# Tuning a nanobody against Cse2/CasB

The target was the type I-E CRISPR-associated protein Cse2/CasB from Lactobacillaceae.

Target sequence: MGKIEKVTDRIIRSLWRDGKPDKAVLSNVRGAATLLSRQAQSVWPVMMANLDEKMLSRDGRPTYAETAVYAAIRFYAIHQQGQTQFVYSSVHGDDENKGVSLFKALAQLRNQPDRQEALDRRVKALLATSNVASMIQSLSHLVSILKATNPTIRIDYALLAQDLYDAQFGVDVANQVHLRWGQQYYWSTKNQKTTEGEKN

Starting nanobody, numbered sequentially along its chain: DVQLVESGGGLVQAGGSLRLSCAASGFTLSDYEMYWGRQAPGKGREWVSDIQYDGFRIYYASSVKGRFTISRDNAKNTLYLQMNNLKPEDTALYYCVKRIPFGDEPDEVWGQGTQVTVSS

The predicted pose of the binder on its target:
Amino acid sequence: MGKIEKVTDRIIRSLWRDGKPDKAVLSNVRGAATLLSRQAQSVWPVMMANLDEKMLSRDGRPTYAETAVYAAIRFYAIHQQGQTQFVYSSVHGDDENKGVSLFKALAQLRNQPDRQEALDRRVKALLATSNVASMIQSLSHLVSILKATNPTIRIDYALLAQDLYDAQFGVDVANQVHLRWGQQYYWSTKNQKTTEGEKN
Amino acid sequence: DVQLVESGGGLVQAGGSLRLSCAASGFTLSDYEMYWGRQAPGKGREWVSDIQYDGFRIYYASSVKGRFTISRDNAKNTLYLQMNNLKPEDTALYYCVKRIPFGDEPDEVWGQGTQVTVSS
């Protein structure tokens, strides 16, 4: 588990509080597109308590780590709204509660014929951008689509934070992150029986 | 003082192998993301391979994927690049870089480099 992945996992579990979620913080984060917005300040205490010193901004501009971790917290907050079950789990969790990556979860939605064309268009646009702010915005829309369609699925938002952190290192690394997302989305090893109407 | 010292370069025939080393001093290598870059004569710098500070995520340039392997030894505070099936286009000055990904200061620290020359 990467260092961004570890701290994001800890923060999300801290916000869930064993089924007594910090609703005020989650609500504020949902409405705050960037870390520097005033509403985002409500999550700053838990972020600063869990980020390593080397992850912290020294000049007032968000670091790659802060940007990635905040985006993932916000994706979680969007998905968790209105859900009584925890919608976050690590891909490294126990089999009963094991989470899935976002793009594997979107691949399950892709198998629905009435959704495939629109979802493919959004994913294709995301994978073509190297601008991190545009990636984050596109990802937030995909999370909203996932929530609307499969609201109780457990997503590894900490893994997504680590991917977003890596994607900030330049075009070549971002392209390799996008290849991994594309592989998860377009190539599913799990379920190929959409013609029989089997569940994903 | 922070230093990066590359070694292991040399002259090698096409199809041959070399292992580059980057000895780090003045900092703990596993606390940082590290990468190898190269610069061919008369060309700009090219990123080659990147390793995250926990050794979990590794990335390669498409031109070297499958031929080069980045690794590290935390006990020796040393980064490695194993280069197999070398081609004349791999001829370059190879250098390791300490990346500062969490903030903008201090700037990235570069080694002096080690020359790799691949003859046809």

Every structure and binding outcome here was predicted by computer modelling, and none was measured.

## 1. R57N + Y59D

R57N + Y59D was predicted to be severely damaging compared with the starting design. In the binder's CDR2 loop, R57 had formed salt bridges with target D163 and D166, while Y59 hydrogen-bonded to target D166 and R180. The variant could not be placed reliably, perhaps because it removed a positive charge and added a negative one beside an acidic patch.

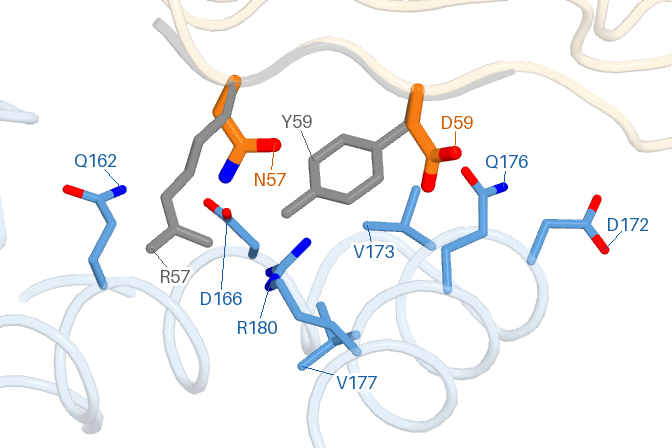
R57N + Y59D overlaid on the earlier pose near target D166 and R180, with old side chains gray, new ones orange and target residues blue. Here and below, any dashes link polar atoms that lie close in one sampled model; the discussion ignores those that don't recur across predictions.

## 2. D54H + F102M

D54H + F102M was predicted to be harmful. Binder D54 had rested against target G2, and F102, in CDR3, against target K54, M55, A65 and Y165. Flexible methionine may be a poor substitute for a flat ring there, but the new binding position was too uncertain to tell.

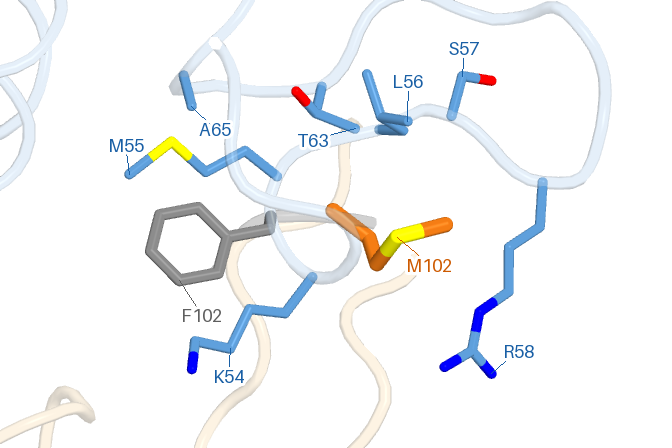
F102M among target K54, M55, T63 and A65.

## 3. D31E + Q52W

The prediction for D31E + Q52W was also harmful. Binder D31, in CDR1, had made a salt bridge with target K54, and binder Q52 had leaned on target F169. Both swaps enlarged the side chain, but no dependable structure showed which was at fault.

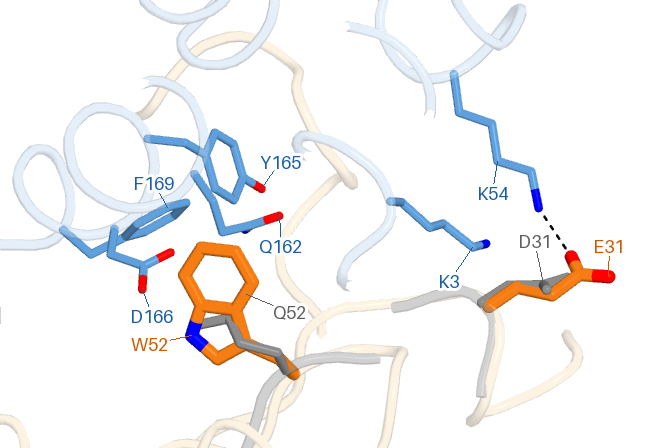
D31E + Q52W near target K54, D166 and F169.

## 4. R99D + F102L

R99D + F102L was predicted to be very harmful, and its placement was unresolved. Binder R99 had lain against target F169, a ring that short, negative aspartate would probably suit less well. Leucine kept binder position 102 hydrophobic but gave up its aromatic face.

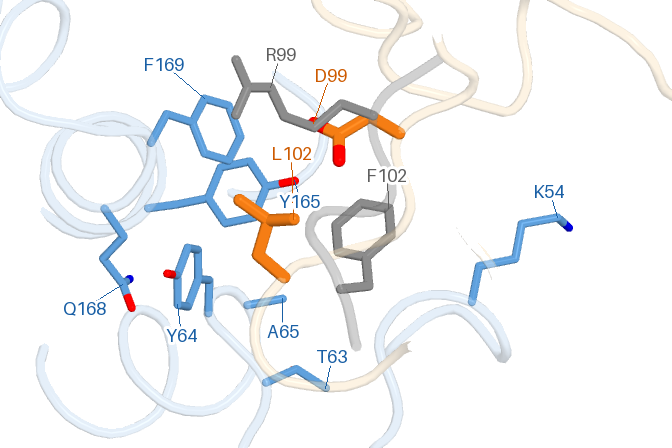
R99D + F102L beside target K54, Y165 and F169.

## 5. R57S + G103H

With R57S + G103H, the predicted effect was badly damaging. Serine cannot reproduce the salt bridges from binder R57 to target D163 and D166, and histidine added bulk where binder G103 had only grazed target T63. Either could explain why the model found no convincing fit.

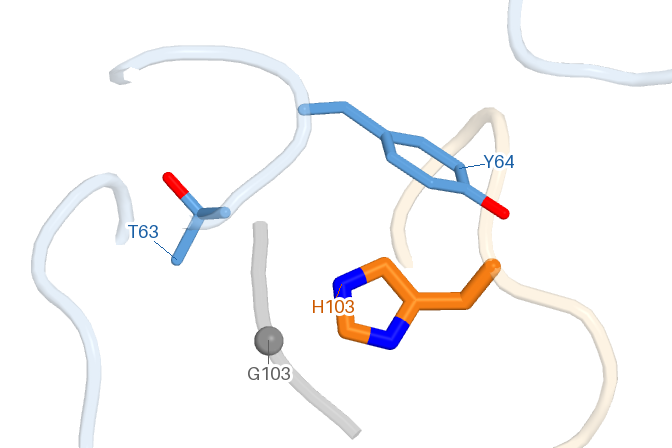
G103H overlaid on the earlier pose, next to target T63 and Y64.

## 6. Y53D + R57W

Y53D + R57W was predicted to be strongly harmful. It removed the binder ring that had rested on target K3, along with the positive charge facing target D163 and D166. Tryptophan's bulk may not compensate for that charge, though the modelled complex was unreliable.

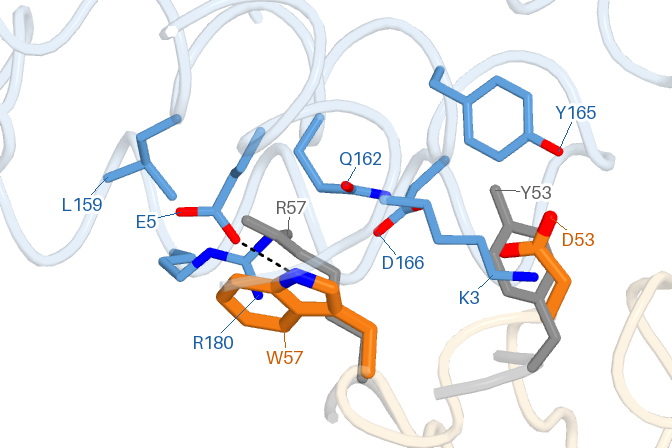
Y53D + R57W near target K3, Q162 and D166.

## 7. D31Y + R57V + P101N

The triple swap D31Y + R57V + P101N was predicted to be damaging and gave no trustworthy structure. Binder D31 and R57 had both formed salt bridges, whereas P101 had merely brushed target Y64 and Y165, so the missing charges seemed the likelier cause.

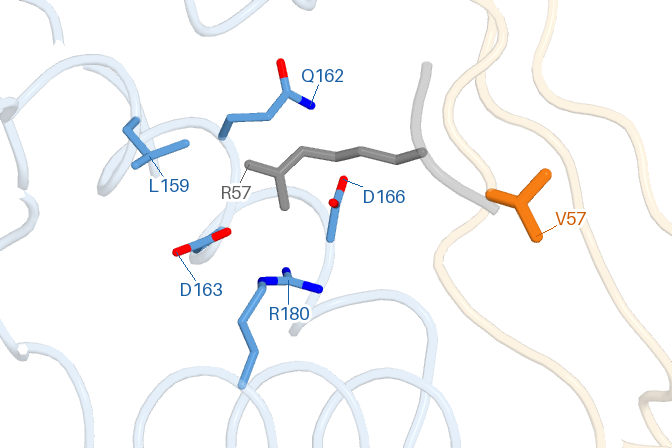
R57V overlaid on the earlier pose, facing target Q162, D163 and D166.

## 8. R57T + P106D

R57T + P106D was predicted to be highly damaging, with the binder's position left in doubt. Binder P106 had no lasting contact with the target, which suggested the loss of R57 again, although replacing a proline could also have altered the shape of CDR3.

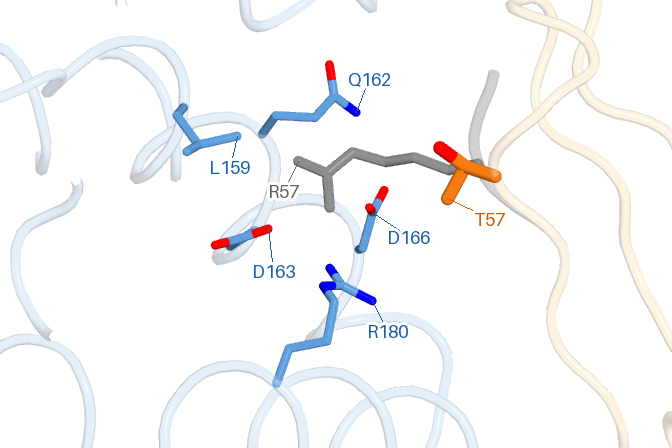
R57T near target D163, D166 and R180.

## 9. R57I + F102I

R57I + F102I was predicted to be harmful, so the starting design remained the current lead. Isoleucine offers neither the charge that had paired with target D163 and D166 nor the ring that had met target M55 and Y165. The new contacts could not be modelled with confidence.

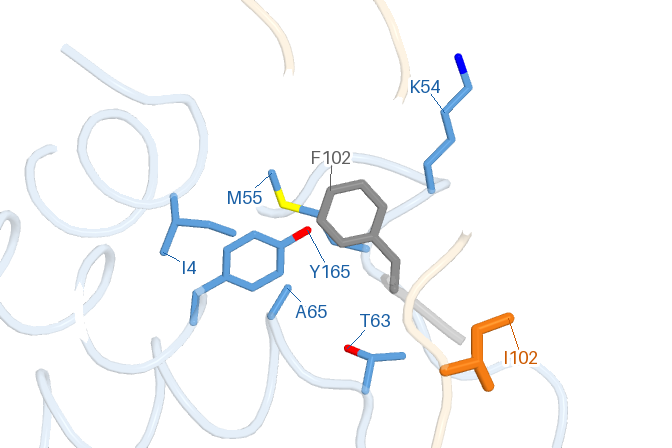
F102I overlaid on the earlier pose, among target K54, M55 and Y165.

## 10. F102Y + D104R

F102Y + D104R was predicted to be advantageous and became the current lead. Binder Y102 kept the old ring's contacts, added target I4 and made a backbone-to-backbone hydrogen bond with target Y64. Binder R104 also reached that tyrosine, whereas D104 had lacked a steady partner. Keeping a ring while engaging target Y64 plausibly explained the gain.

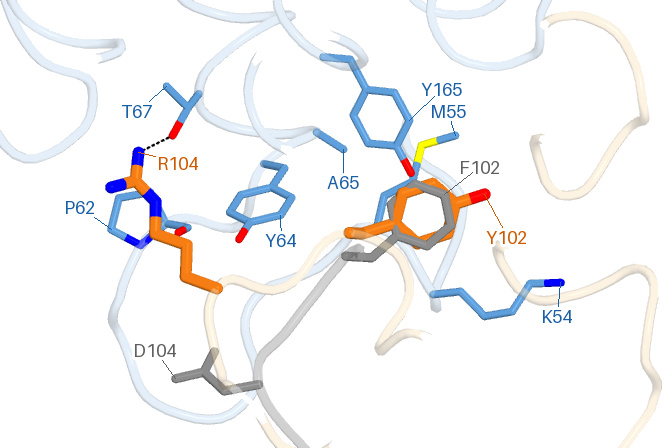
F102Y + D104R around target K54, M55, Y64 and Y165.

## 11. E33H + Q52W

E33H + Q52W was predicted to be tolerated, about level with the current lead, and was not kept. Binder H33 preserved the hydrogen bond to target Y165, and binder W52 preserved the one to target D166 while spreading over F169 and V173. Losses elsewhere, including binder Y60's backbone bond to target Q176, may have offset the added contact.

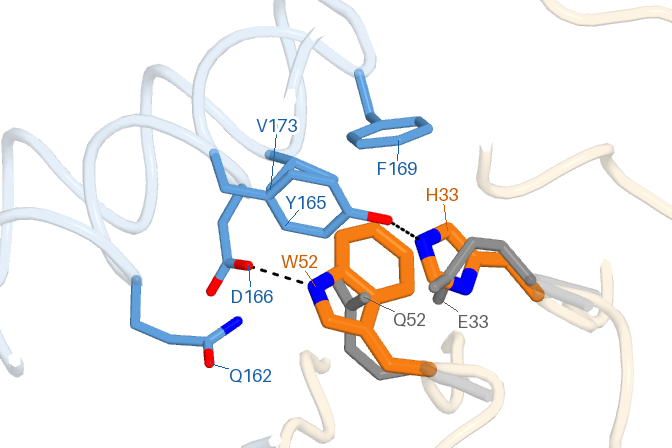
E33H + Q52W against target Y165, D166, F169 and V173.

## 12. F56G + G103P

F56G + G103P was predicted to be helpful, and both swaps were carried forward. Binder position 56 let go of target M1 and G2, while P103 settled against target Y64, which glycine had only skimmed. The binder shifted: its P101 gained a backbone hydrogen bond with target Y64, and its Y102 left target K54 and M55. Proline may have stiffened CDR3 in a suitable shape.

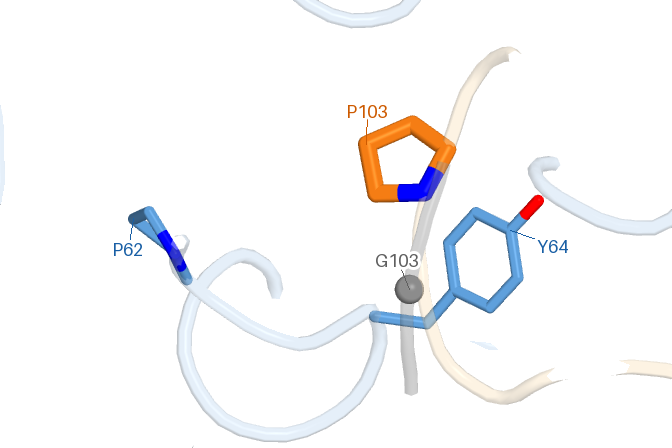
G103P beside target P62 and Y64, with the old binder overlaid on the new pose.

## 13. G55Q + G56F + I100Y

G55Q + G56F + I100Y, predicted to be advantageous, became the current lead. The restored binder F56 met target M1, G2 and Q162, while binder Q55 had no steady contact and Y100 only faint ones. Elsewhere, target K3 gained a salt bridge from binder E33 and a hydrogen bond from binder Q52, so the benefit may have been partly indirect.

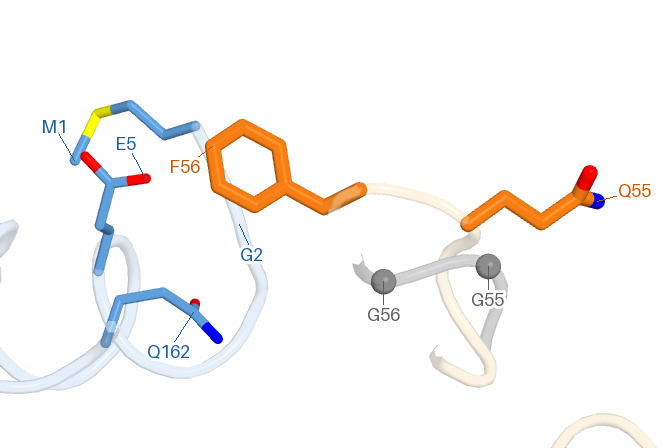
G55Q + G56F near target M1, G2 and Q162.

## 14. Q52E + P101A + P103G

Q52E + P101A + P103G was predicted to be severely harmful, and no reliable complex emerged. Binder Q52 had hydrogen-bonded to target K3, Q162 and D166, and glutamate could be repelled by that aspartate. Removing both prolines may also have loosened the stretch of CDR3 that held target Y64.

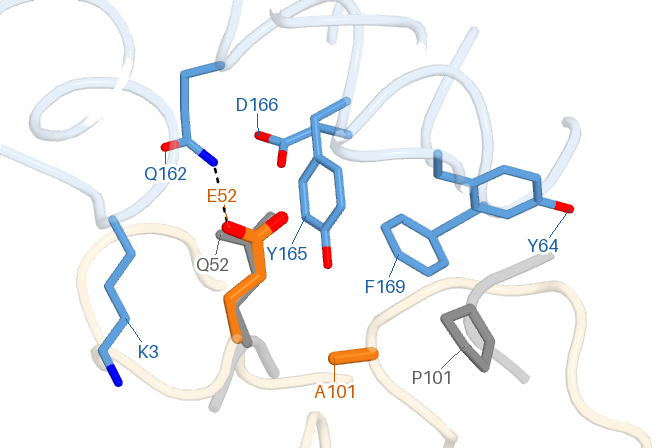
Q52E + P101A near target K3, Y64, Q162 and D166.

## 15. Q52D + F56N + Y102R

For Q52D + F56N + Y102R, the prediction was very damaging. Binder Y102 had by now nestled against the target loop at S57, R61, P62 and T63, hydrogen-bonding to the backbone of target R58. The swaps removed this ring and binder F56's, and put an acid at a position facing target D166. The structure was too uncertain to separate these effects.

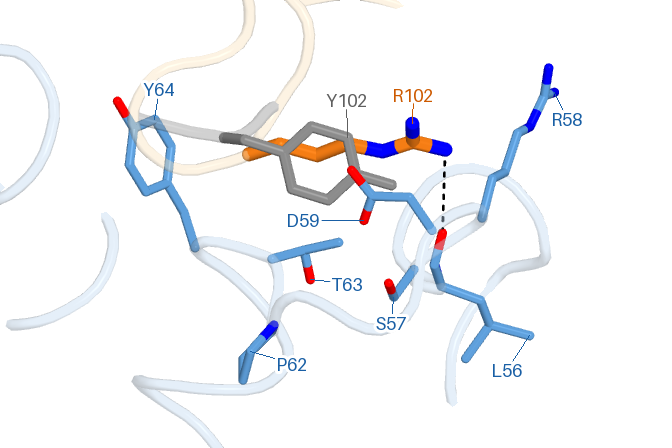
Y102R beside target S57, R58, P62 and T63.

## 16. F56S + R104E

F56S + R104E was predicted to be helpful and took over as the current lead. Binder R104 had sat near target R61, another positive charge, so glutamate probably relieved repulsion despite finding no steady partner. Binder S56 only grazed target G2 and K3, giving up the ring's contacts, while binder S30 gained a backbone hydrogen bond to target K54.

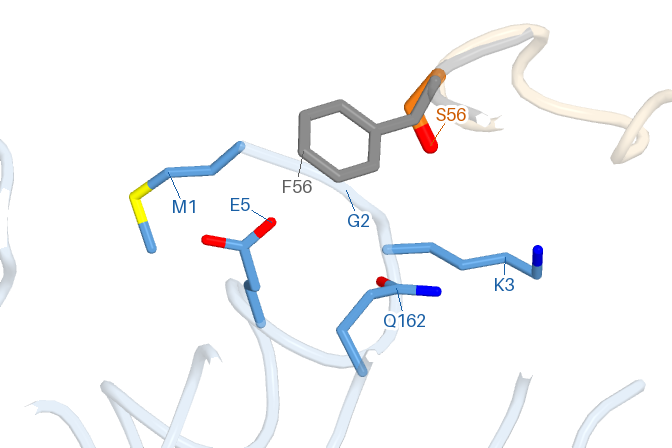
F56S near target M1, G2, K3 and Q162.

## 17. S56F + P103G

S56F + P103G was predicted to be strongly damaging. Binder F56 regained target M1 and G2, and binder G103 traded proline's packing against target Y64 for a backbone hydrogen bond. Binder E33 and Q52 lost their bonds to target K3. Because F56 had featured in an earlier gain, the missing proline was the likelier cause, though it was never tested alone.

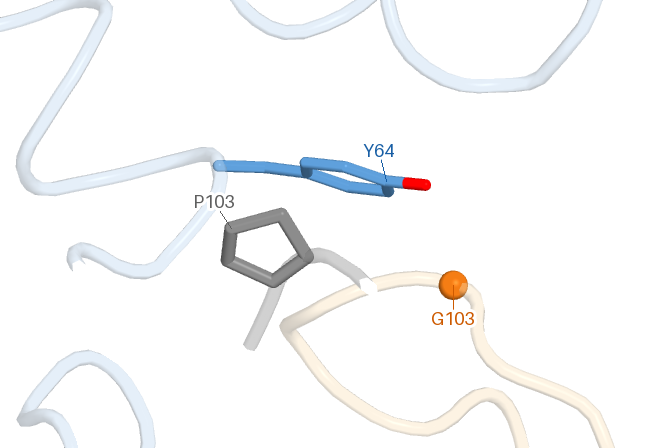
P103G at target Y64, with the old binder overlaid on the new pose.

## 18. D31E + Y102F + P103G

D31E + Y102F + P103G was predicted to be very harmful. Binder E31 lost the salt bridge with target K54. Binder F102, lacking tyrosine's hydroxyl, no longer bonded to the backbone of target R58, and binder G103 only brushed target Y64. Bonds to target K3 disappeared too, suggesting a wider loosening.

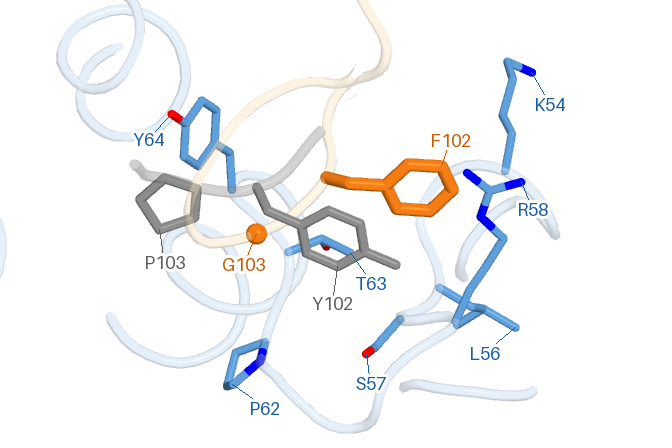
Y102F + P103G along target R58, T63 and Y64.

## What the predictions favor

Variant 16 was the best overall, with predicted binding far better than the start. It carried G55Q + F56S + I100Y + F102Y + G103P + D104E.

Final sequence: DVQLVESGGGLVQAGGSLRLSCAASGFTLSDYEMYWGRQAPGKGREWVSDIQYDQSRIYYASSVKGRFTISRDNAKNTLYLQMNNLKPEDTALYYCVKRYPYPEEPDEVWGQGTQVTVSS

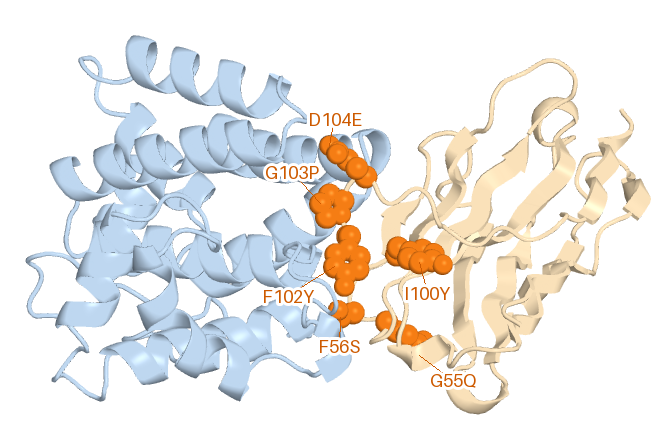
The final complex, with the target pale blue, the binder pale orange and side chains that differ from the start as orange spheres.

Against the target's helical face from Q162 to R180, the predictions favor a positive binder R57 for the aspartates, an aromatic hydrogen-bonding Y59, and a neutral hydrogen-bond donor at position 52. Binder W47 and R99 cover target V173 and F169 respectively. The target's lysines suit acids: binder D31 for K54, and binder E33 and D54 for K3.

Along target S57 to Y64, they favor proline, tyrosine and proline at binder positions 101 to 103, probably for a firm backbone and a ring that can hydrogen-bond. Binder position 56 showed no consistent preference.

Since swaps always came in groups, these assignments are inferences. Taken together, the predictions argue against removing binder R57 or P103, making position 52 acidic, losing the ring at 102, or leaving a positive charge close to target R61.